Interviewer: The target is enamine deaminase RidA: MMPRKSIFPYKSSKPSGFSPGVIANNVLFISGQVPVNSEGVTVGIGSCLEQARQCFSNIDEILISAGGTMDDLTKITAFLVNAGDYDDYAKVRLELFPEGGPASSTVFISGLVSSDFLIEIEAFAVLGE

The starting nanobody, with each chain numbered sequentially, is: QVQLQESGGGLVQPGGSLRLSCAASGFTFSKYNMYWVRQAPEKGLEWVSVISPVLGSTYYADSVKGRFTVSRDNAKNTLYLQMNSLKPEDAAQYYCAKGEKRRSEPLKGVRGQGTQVTVSS

In silico complex, binder last:
Amino acid sequence: MMPRKSIFPYKSSKPSGFSPGVIANNVLFISGQVPVNSEGVTVGIGSCLEQARQCFSNIDEILISAGGTMDDLTKITAFLVNAGDYDDYAKVRLELFPEGGPASSTVFISGLVSSDFLIEIEAFAVLGE
Amino acid sequence: QVQLQESGGGLVQPGGSLRLSCAASGFTFSKYNMYWVRQAPEKGLEWVSVISPVLGSTYYADSVKGRFTVSRDNAKNTLYLQMNSLKPEDAAQYYCAKGEKRRSEPLKGVRGQGTQVTVSS
Repeated sequence: MMPRKSIFPYKSSKPSGFSPGVIANNVLFISGQVPVNSEGVTVGIGSCLEQARQCFSNIDEILISAGGTMDDLTKITAFLVNAGDYDDYAKVRLELFPEGGPASSTVFISGLVSSDFLIEIEAFAVLGE
Repeated sequence: QVQLQESGGGLVQPGGSLRLSCAASGFTFSKYNMYWVRQAPEKGLEWVSVISPVLGSTYYADSVKGRFTVSRDNAKNTLYLQMNSLKPEDAAQYYCAKGEKRRSEPLKGVRGQGTQVTVSS
């Protein structure tokens, strides 16, 4: 069995049943990130722009702890609760990836695990080695 | 040609503070992870901290977590390390290092000449 390697951007004592990131064969799988900061606080309530930035910041923390950067992202999938929030999300995506960026899916969904979350973003990266 | 120039080292008492700077040129500073590494006289190079480009996410060695803060100013091409609550074991030559585009090994990357931090009573 090819073992997976869990990536934790910071140590946590709380059980969760999943890893923030997992590496297998130089592929980094990044769990869907919600707009909760490192203090456990939901940020940007009512603002998809602020929430998208926090989701990407959380992705960046996982990348850097695995030795990667945002340039290593190959696929992102964004889950949006409101169709009217797409333009805010797309603005953040363009700011981060002005020269192309990863493959992208954006989908509208009926809700996320908290009513305060407007967006969740999951990602894959291929790390050099 | 990549150039990195560290400054701000010196002699400080235990519990004291220092702020290191690293001036960078010869590459697009804002696109690379930047690292602080250090070397004590009887030890190999030790990774200290890293800060990502653009979003500024940070990660620290356990030995310095909570005491050191890395930051960058992309407009000035400058990397900083604020060192608080310094201990004798922090005494070392401190280097900044440019990350590579692939998964980087900060102990093998391009680094400057370093700046000496001495902690003694």

Designer: All structures and binding effects here come from computation rather than measurement.

Interviewer: If you tried S to V at position 57 in the binder's CDR2, what would you anticipate?

Designer: Essentially no change in predicted binding, so the parent sequence stays. Valine gives up serine's hydrogen bond to target D60 and rests against D60 and I64. New contacts elsewhere, including a hydrogen bond from binder Y59 to target E61, may compensate.

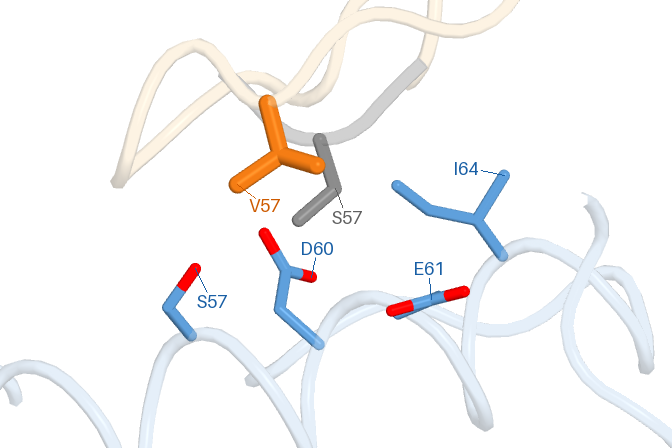
S to V at position 57, with the old side chain gray, the new one orange, and target S57, D60, E61 and I64 blue. Each close-up shows one of several predicted models, with close polar atoms joined by dashes; the description keeps to bonds found in a majority of the models.

Interviewer: Before I order S to A at position 104, in CDR3, does it hurt binding?

Designer: No, it is predicted to help, and it enters the parent sequence. Serine only grazes target G67, and alanine grazes A66 and G67. Such faint contacts don't explain the gain.

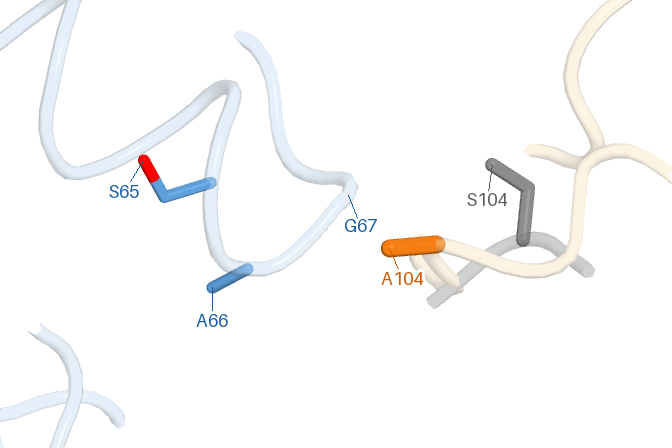
S to A at position 104 near target S65, A66 and G67, with the old binder overlaid on the new pose.

Interviewer: Is binding preserved with S to R at position 52 plus P to T at position 53?

Designer: No, predicted binding falls sharply, and the variant has no reliable placement. In the parent sequence's CDR2, S52 hydrogen-bonds to target D60 and lies against I64, while P53 meets target T69. Arginine may be too large, or losing proline may alter the loop; this pair cannot separate the two.

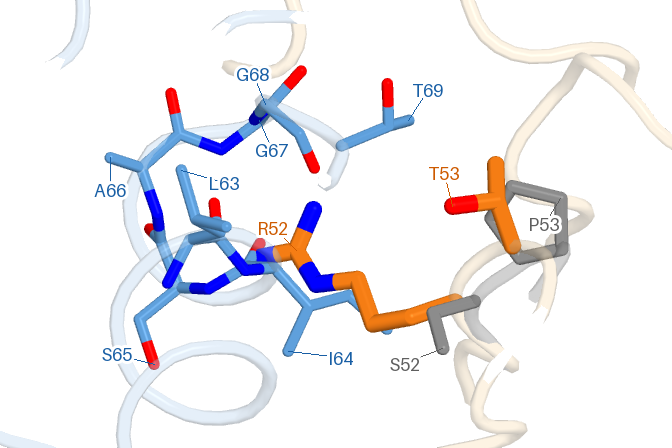
S to R at position 52 and P to T at position 53, overlaid on the earlier pose beside target I64 and T69.

Interviewer: With R to G at position 102, would the binder hold on more firmly?

Designer: Yes, more firmly in the prediction, and glycine is carried forward. Arginine leans on target G128, whereas glycine makes a backbone-to-backbone hydrogen bond with target G67. Binder Y59 also gains a hydrogen bond to target E61. Glycine's flexibility may let CDR3 settle against the target loop.

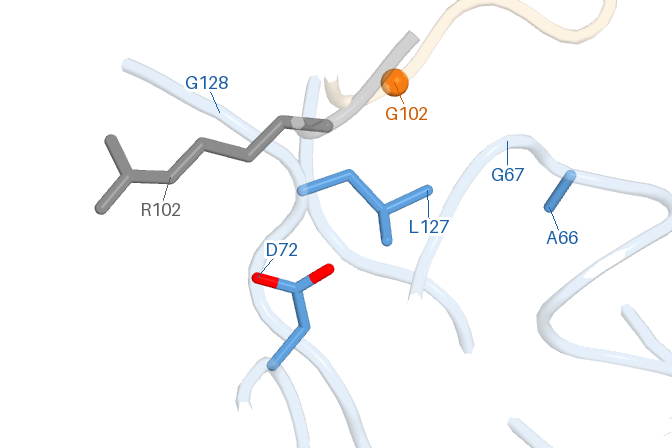
R to G at position 102, with target G67, D72 and G128.

Interviewer: Tag Y to F at position 35, in CDR1: better, worse or tie?

Designer: Worse, as computed, so tyrosine stays. It brushes target Y10 and I64, while phenylalanine makes no consistent contact, and binder Y59 loses its hold on target E61. The missing hydroxyl may matter indirectly, by positioning neighbours.

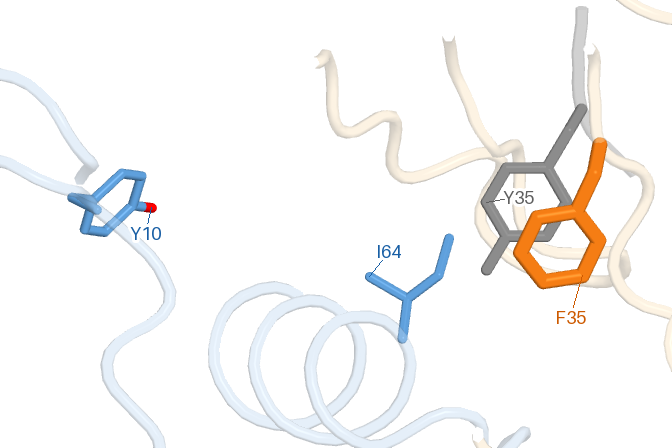
Y to F at position 35, with target Y10 and I64.

Interviewer: What would you expect from Y to R at position 59, in CDR2?

Designer: A predicted improvement, which joins the parent sequence. Tyrosine lies against target Y10, K11, E61 and I64, hydrogen-bonding to E61. Arginine keeps the I64 contact and hydrogen-bonds to target S65 and the P9 backbone, while binder D62 gains a salt bridge with target K11. Arginine's reach and multiple donors seem suited to linking this loop and helix.

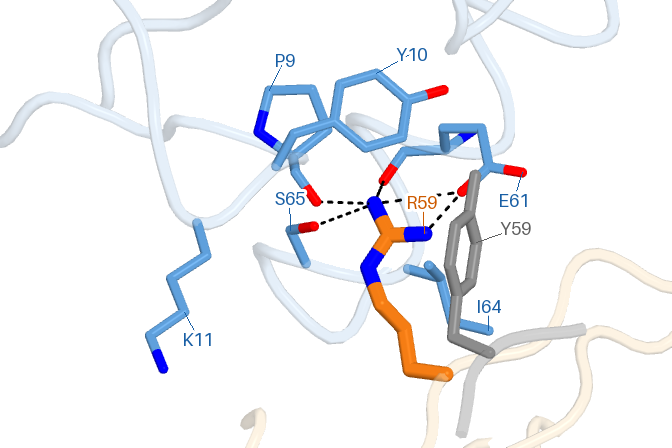
Y to R at position 59, with target P9, Y10, K11, E61, I64 and S65.

Interviewer: Does I to L at position 51, together with L to W at position 55, hurt binding?

Designer: Yes, modelled binding suffers, and neither is kept. Position 51 loses a glancing contact with target I64. Binder L55 sits against target F56, D60 and L96; tryptophan also reaches R53, S57 and M70. However, binder V54 leaves M70, and R59 loses its bond to target P9. The ring may displace its neighbours, though either substitution could be responsible.

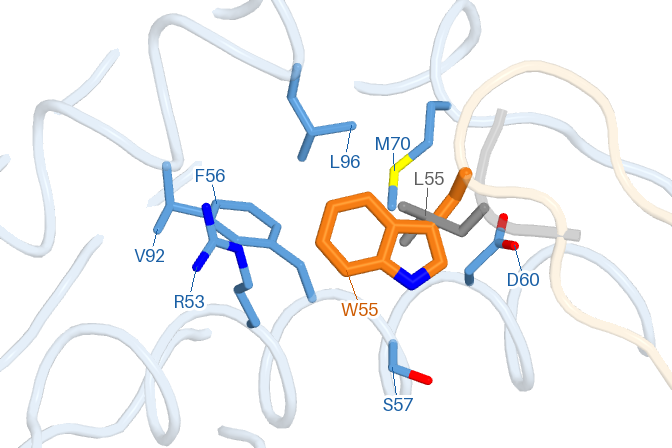
L to W at position 55, with target R53, F56, D60, M70 and L96.

Interviewer: Is binding preserved with N to S at position 33 and L to N at position 55?

Designer: No, it is predicted to drop steeply, with no dependable bound arrangement, so both are discarded. Binder N33, in CDR1, normally hydrogen-bonds to the backbone of target G68. Serine may fall short of it, and polar asparagine may suit target F56 and L96 poorly. Their separate costs are unknown.

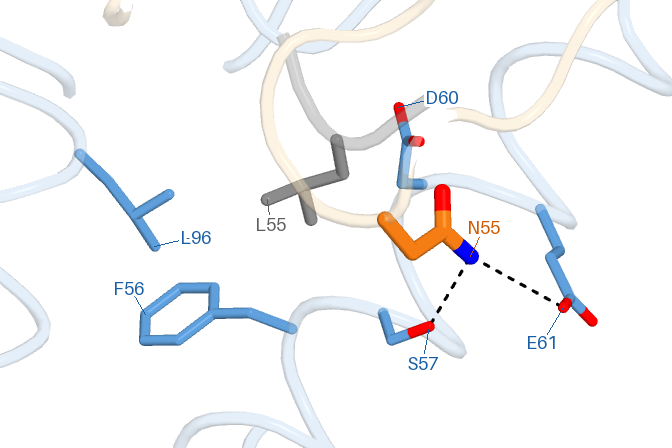
L to N at position 55, with target F56, D60 and L96.

Interviewer: Would S to Y at position 52 give a firmer hold?

Designer: No, a far weaker one is predicted, and serine stays. No trustworthy complex emerges. Serine's small side chain fits beside target I64 while bonding to D60, and an aromatic ring probably cannot. Crowding would also fit the earlier variant with arginine here.

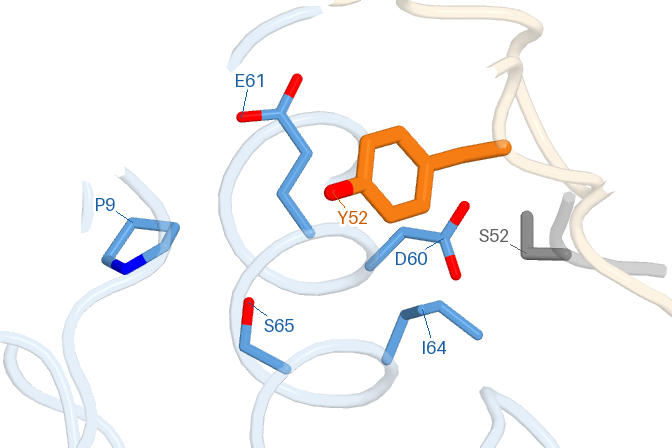
S to Y at position 52, with target D60, E61 and I64.

Interviewer: Better, worse or tie for K to Y at position 101, in CDR3?

Designer: Far worse by prediction, so lysine remains. It forms a salt bridge with target D72, whereas tyrosine lies against target G128 and E129. Contact from a neutral ring apparently cannot replace that charge pairing.

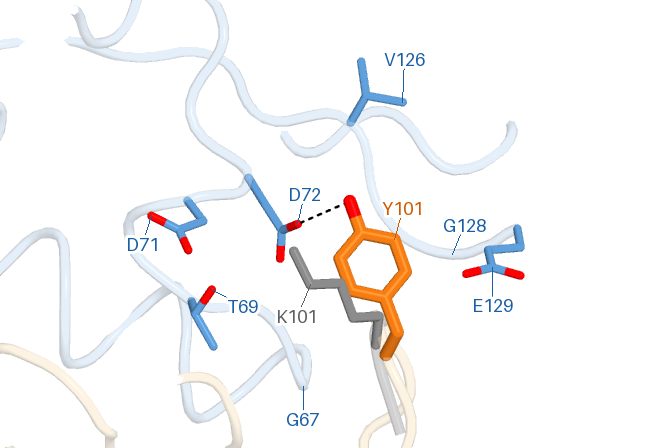
K to Y at position 101, with target D72, G128 and E129.

Interviewer: What would you anticipate from L to D at position 55?

Designer: A large predicted decline, with no convincing docked structure, so leucine stays. Aspartate would bring a negative charge beside target D60 and remove hydrophobic contact with F56 and L96. Repulsion and the cost of burying a charge are both plausible causes.

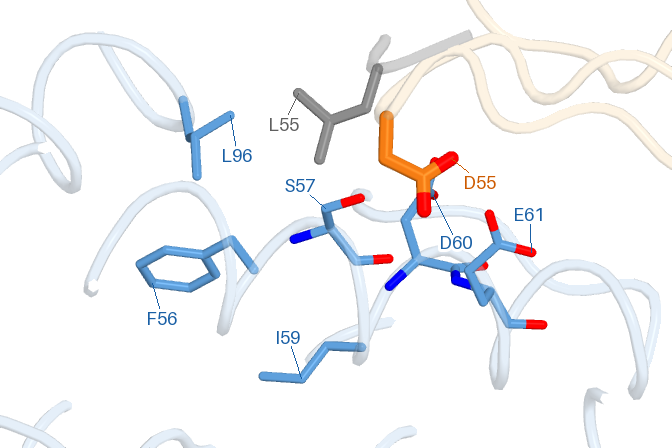
L to D at position 55, overlaid on the earlier pose beside target F56, D60 and L96.

Interviewer: Before I order A to G at position 104, does it hurt binding?

Designer: No, it is computed to be essentially neutral, and alanine is retained. Light contact with target S65, A66 and G67 shrinks to G67 alone. Binder V54 loses its contact with target M70, and G102 its backbone bond to target G67, so that bond may not be the whole reason glycine helps at 102.

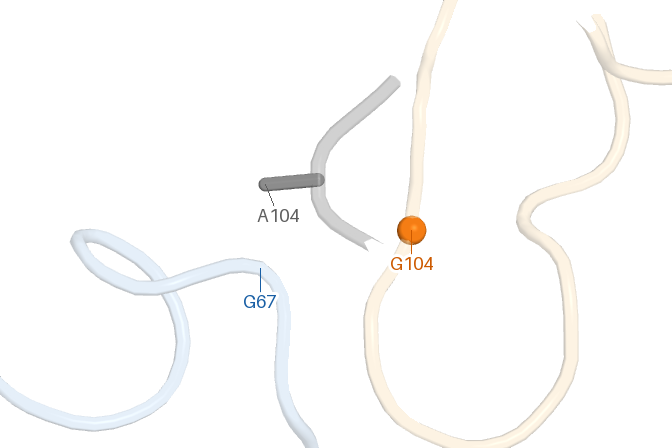
A to G at position 104 near target G67, with the old binder overlaid on the new pose.

Interviewer: Is binding preserved with L to Y at position 55?

Designer: No, predicted binding is reduced, and the parent sequence stands. Tyrosine keeps leucine's partners and adds target S57 and M70, but binder R59 loses its bond to target P9, as in the tryptophan variant. A large ring here may shift CDR2 at a cost exceeding the added contact.

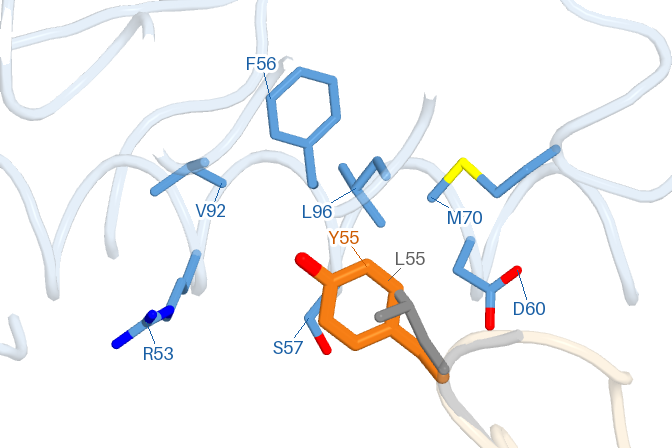
L to Y at position 55, with target F56, S57, D60, M70 and L96.

Interviewer: Would the binder hold more firmly with R to H at position 103?

Designer: No, about as firmly as before in the prediction, so arginine stays. In the current parent sequence it forms a salt bridge with target E129, while histidine only skims A66 and G67. That bridge, at the target's chain end, seems to contribute little.

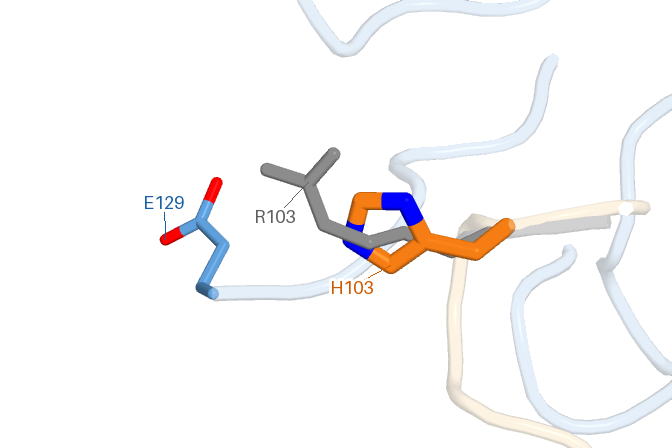
R to H at position 103, with target E129.

Interviewer: Tag G to Y at position 56 plus S to N at position 57: better, worse or tie?

Designer: Better, as modelled, and both are kept. Binder G56 grazes target D60, while tyrosine finds no lasting partner. Binder N57 keeps serine's hydrogen bond to target D60, adds bonds to the side chain and backbone of target S57, and touches E61. Binder L55 trades target F56 for S57, and K101 gains contact with target G128. The longer amide may reach the helix better, but neither substitution is tested alone.

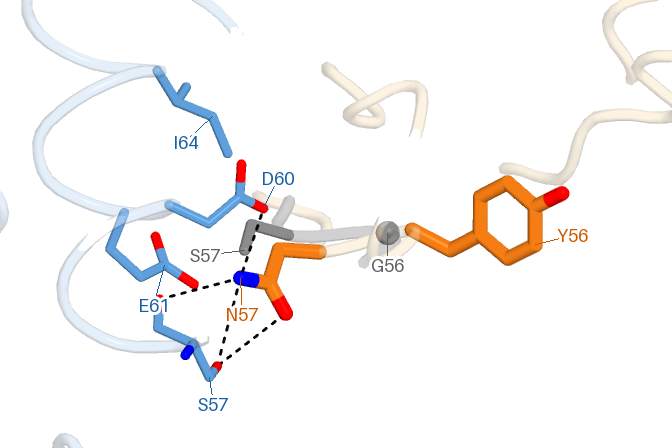
G to Y at position 56 and S to N at position 57, with target S57, D60, E61 and I64.

Interviewer: Which variant ranks highest overall?

Designer: The one carrying Y56, N57, R59, G102 and A104. It has a confidently modelled interface and far better predicted binding than the start: QVQLQESGGGLVQPGGSLRLSCAASGFTFSKYNMYWVRQAPEKGLEWVSVISPVLYNTRYADSVKGRFTVSRDNAKNTLYLQMNSLKPEDAAQYYCAKGEKGRAEPLKGVRGQGTQVTVSS

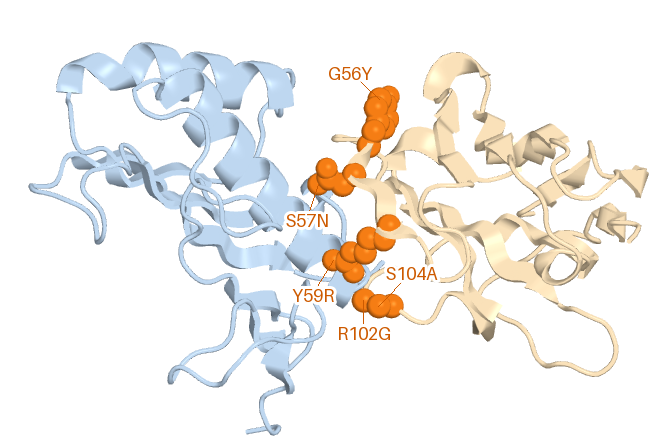
The whole final complex, with the target pale blue, the binder pale orange, and side chains differing from the start as orange spheres.

Interviewer: What does this target want from a binder?

Designer: The predictions favor a CDR2 fitted closely to the target helix bearing D60 and I64. On the binder, that means a small hydrogen-bonding serine at 52, a medium-sized hydrophobic leucine at 55, asparagine at 57 together with Y56, and arginine at 59 reaching target P9, E61 and S65. In CDR3, they favor positively charged K101 against target D72, glycine at 102, and alanine or glycine at 104, while 103 tolerates histidine.

They argue against bulk at binder position 52, negative charge or large rings at 55, removing the Y35 hydroxyl, and trading the K101 salt bridge for aromatic contact.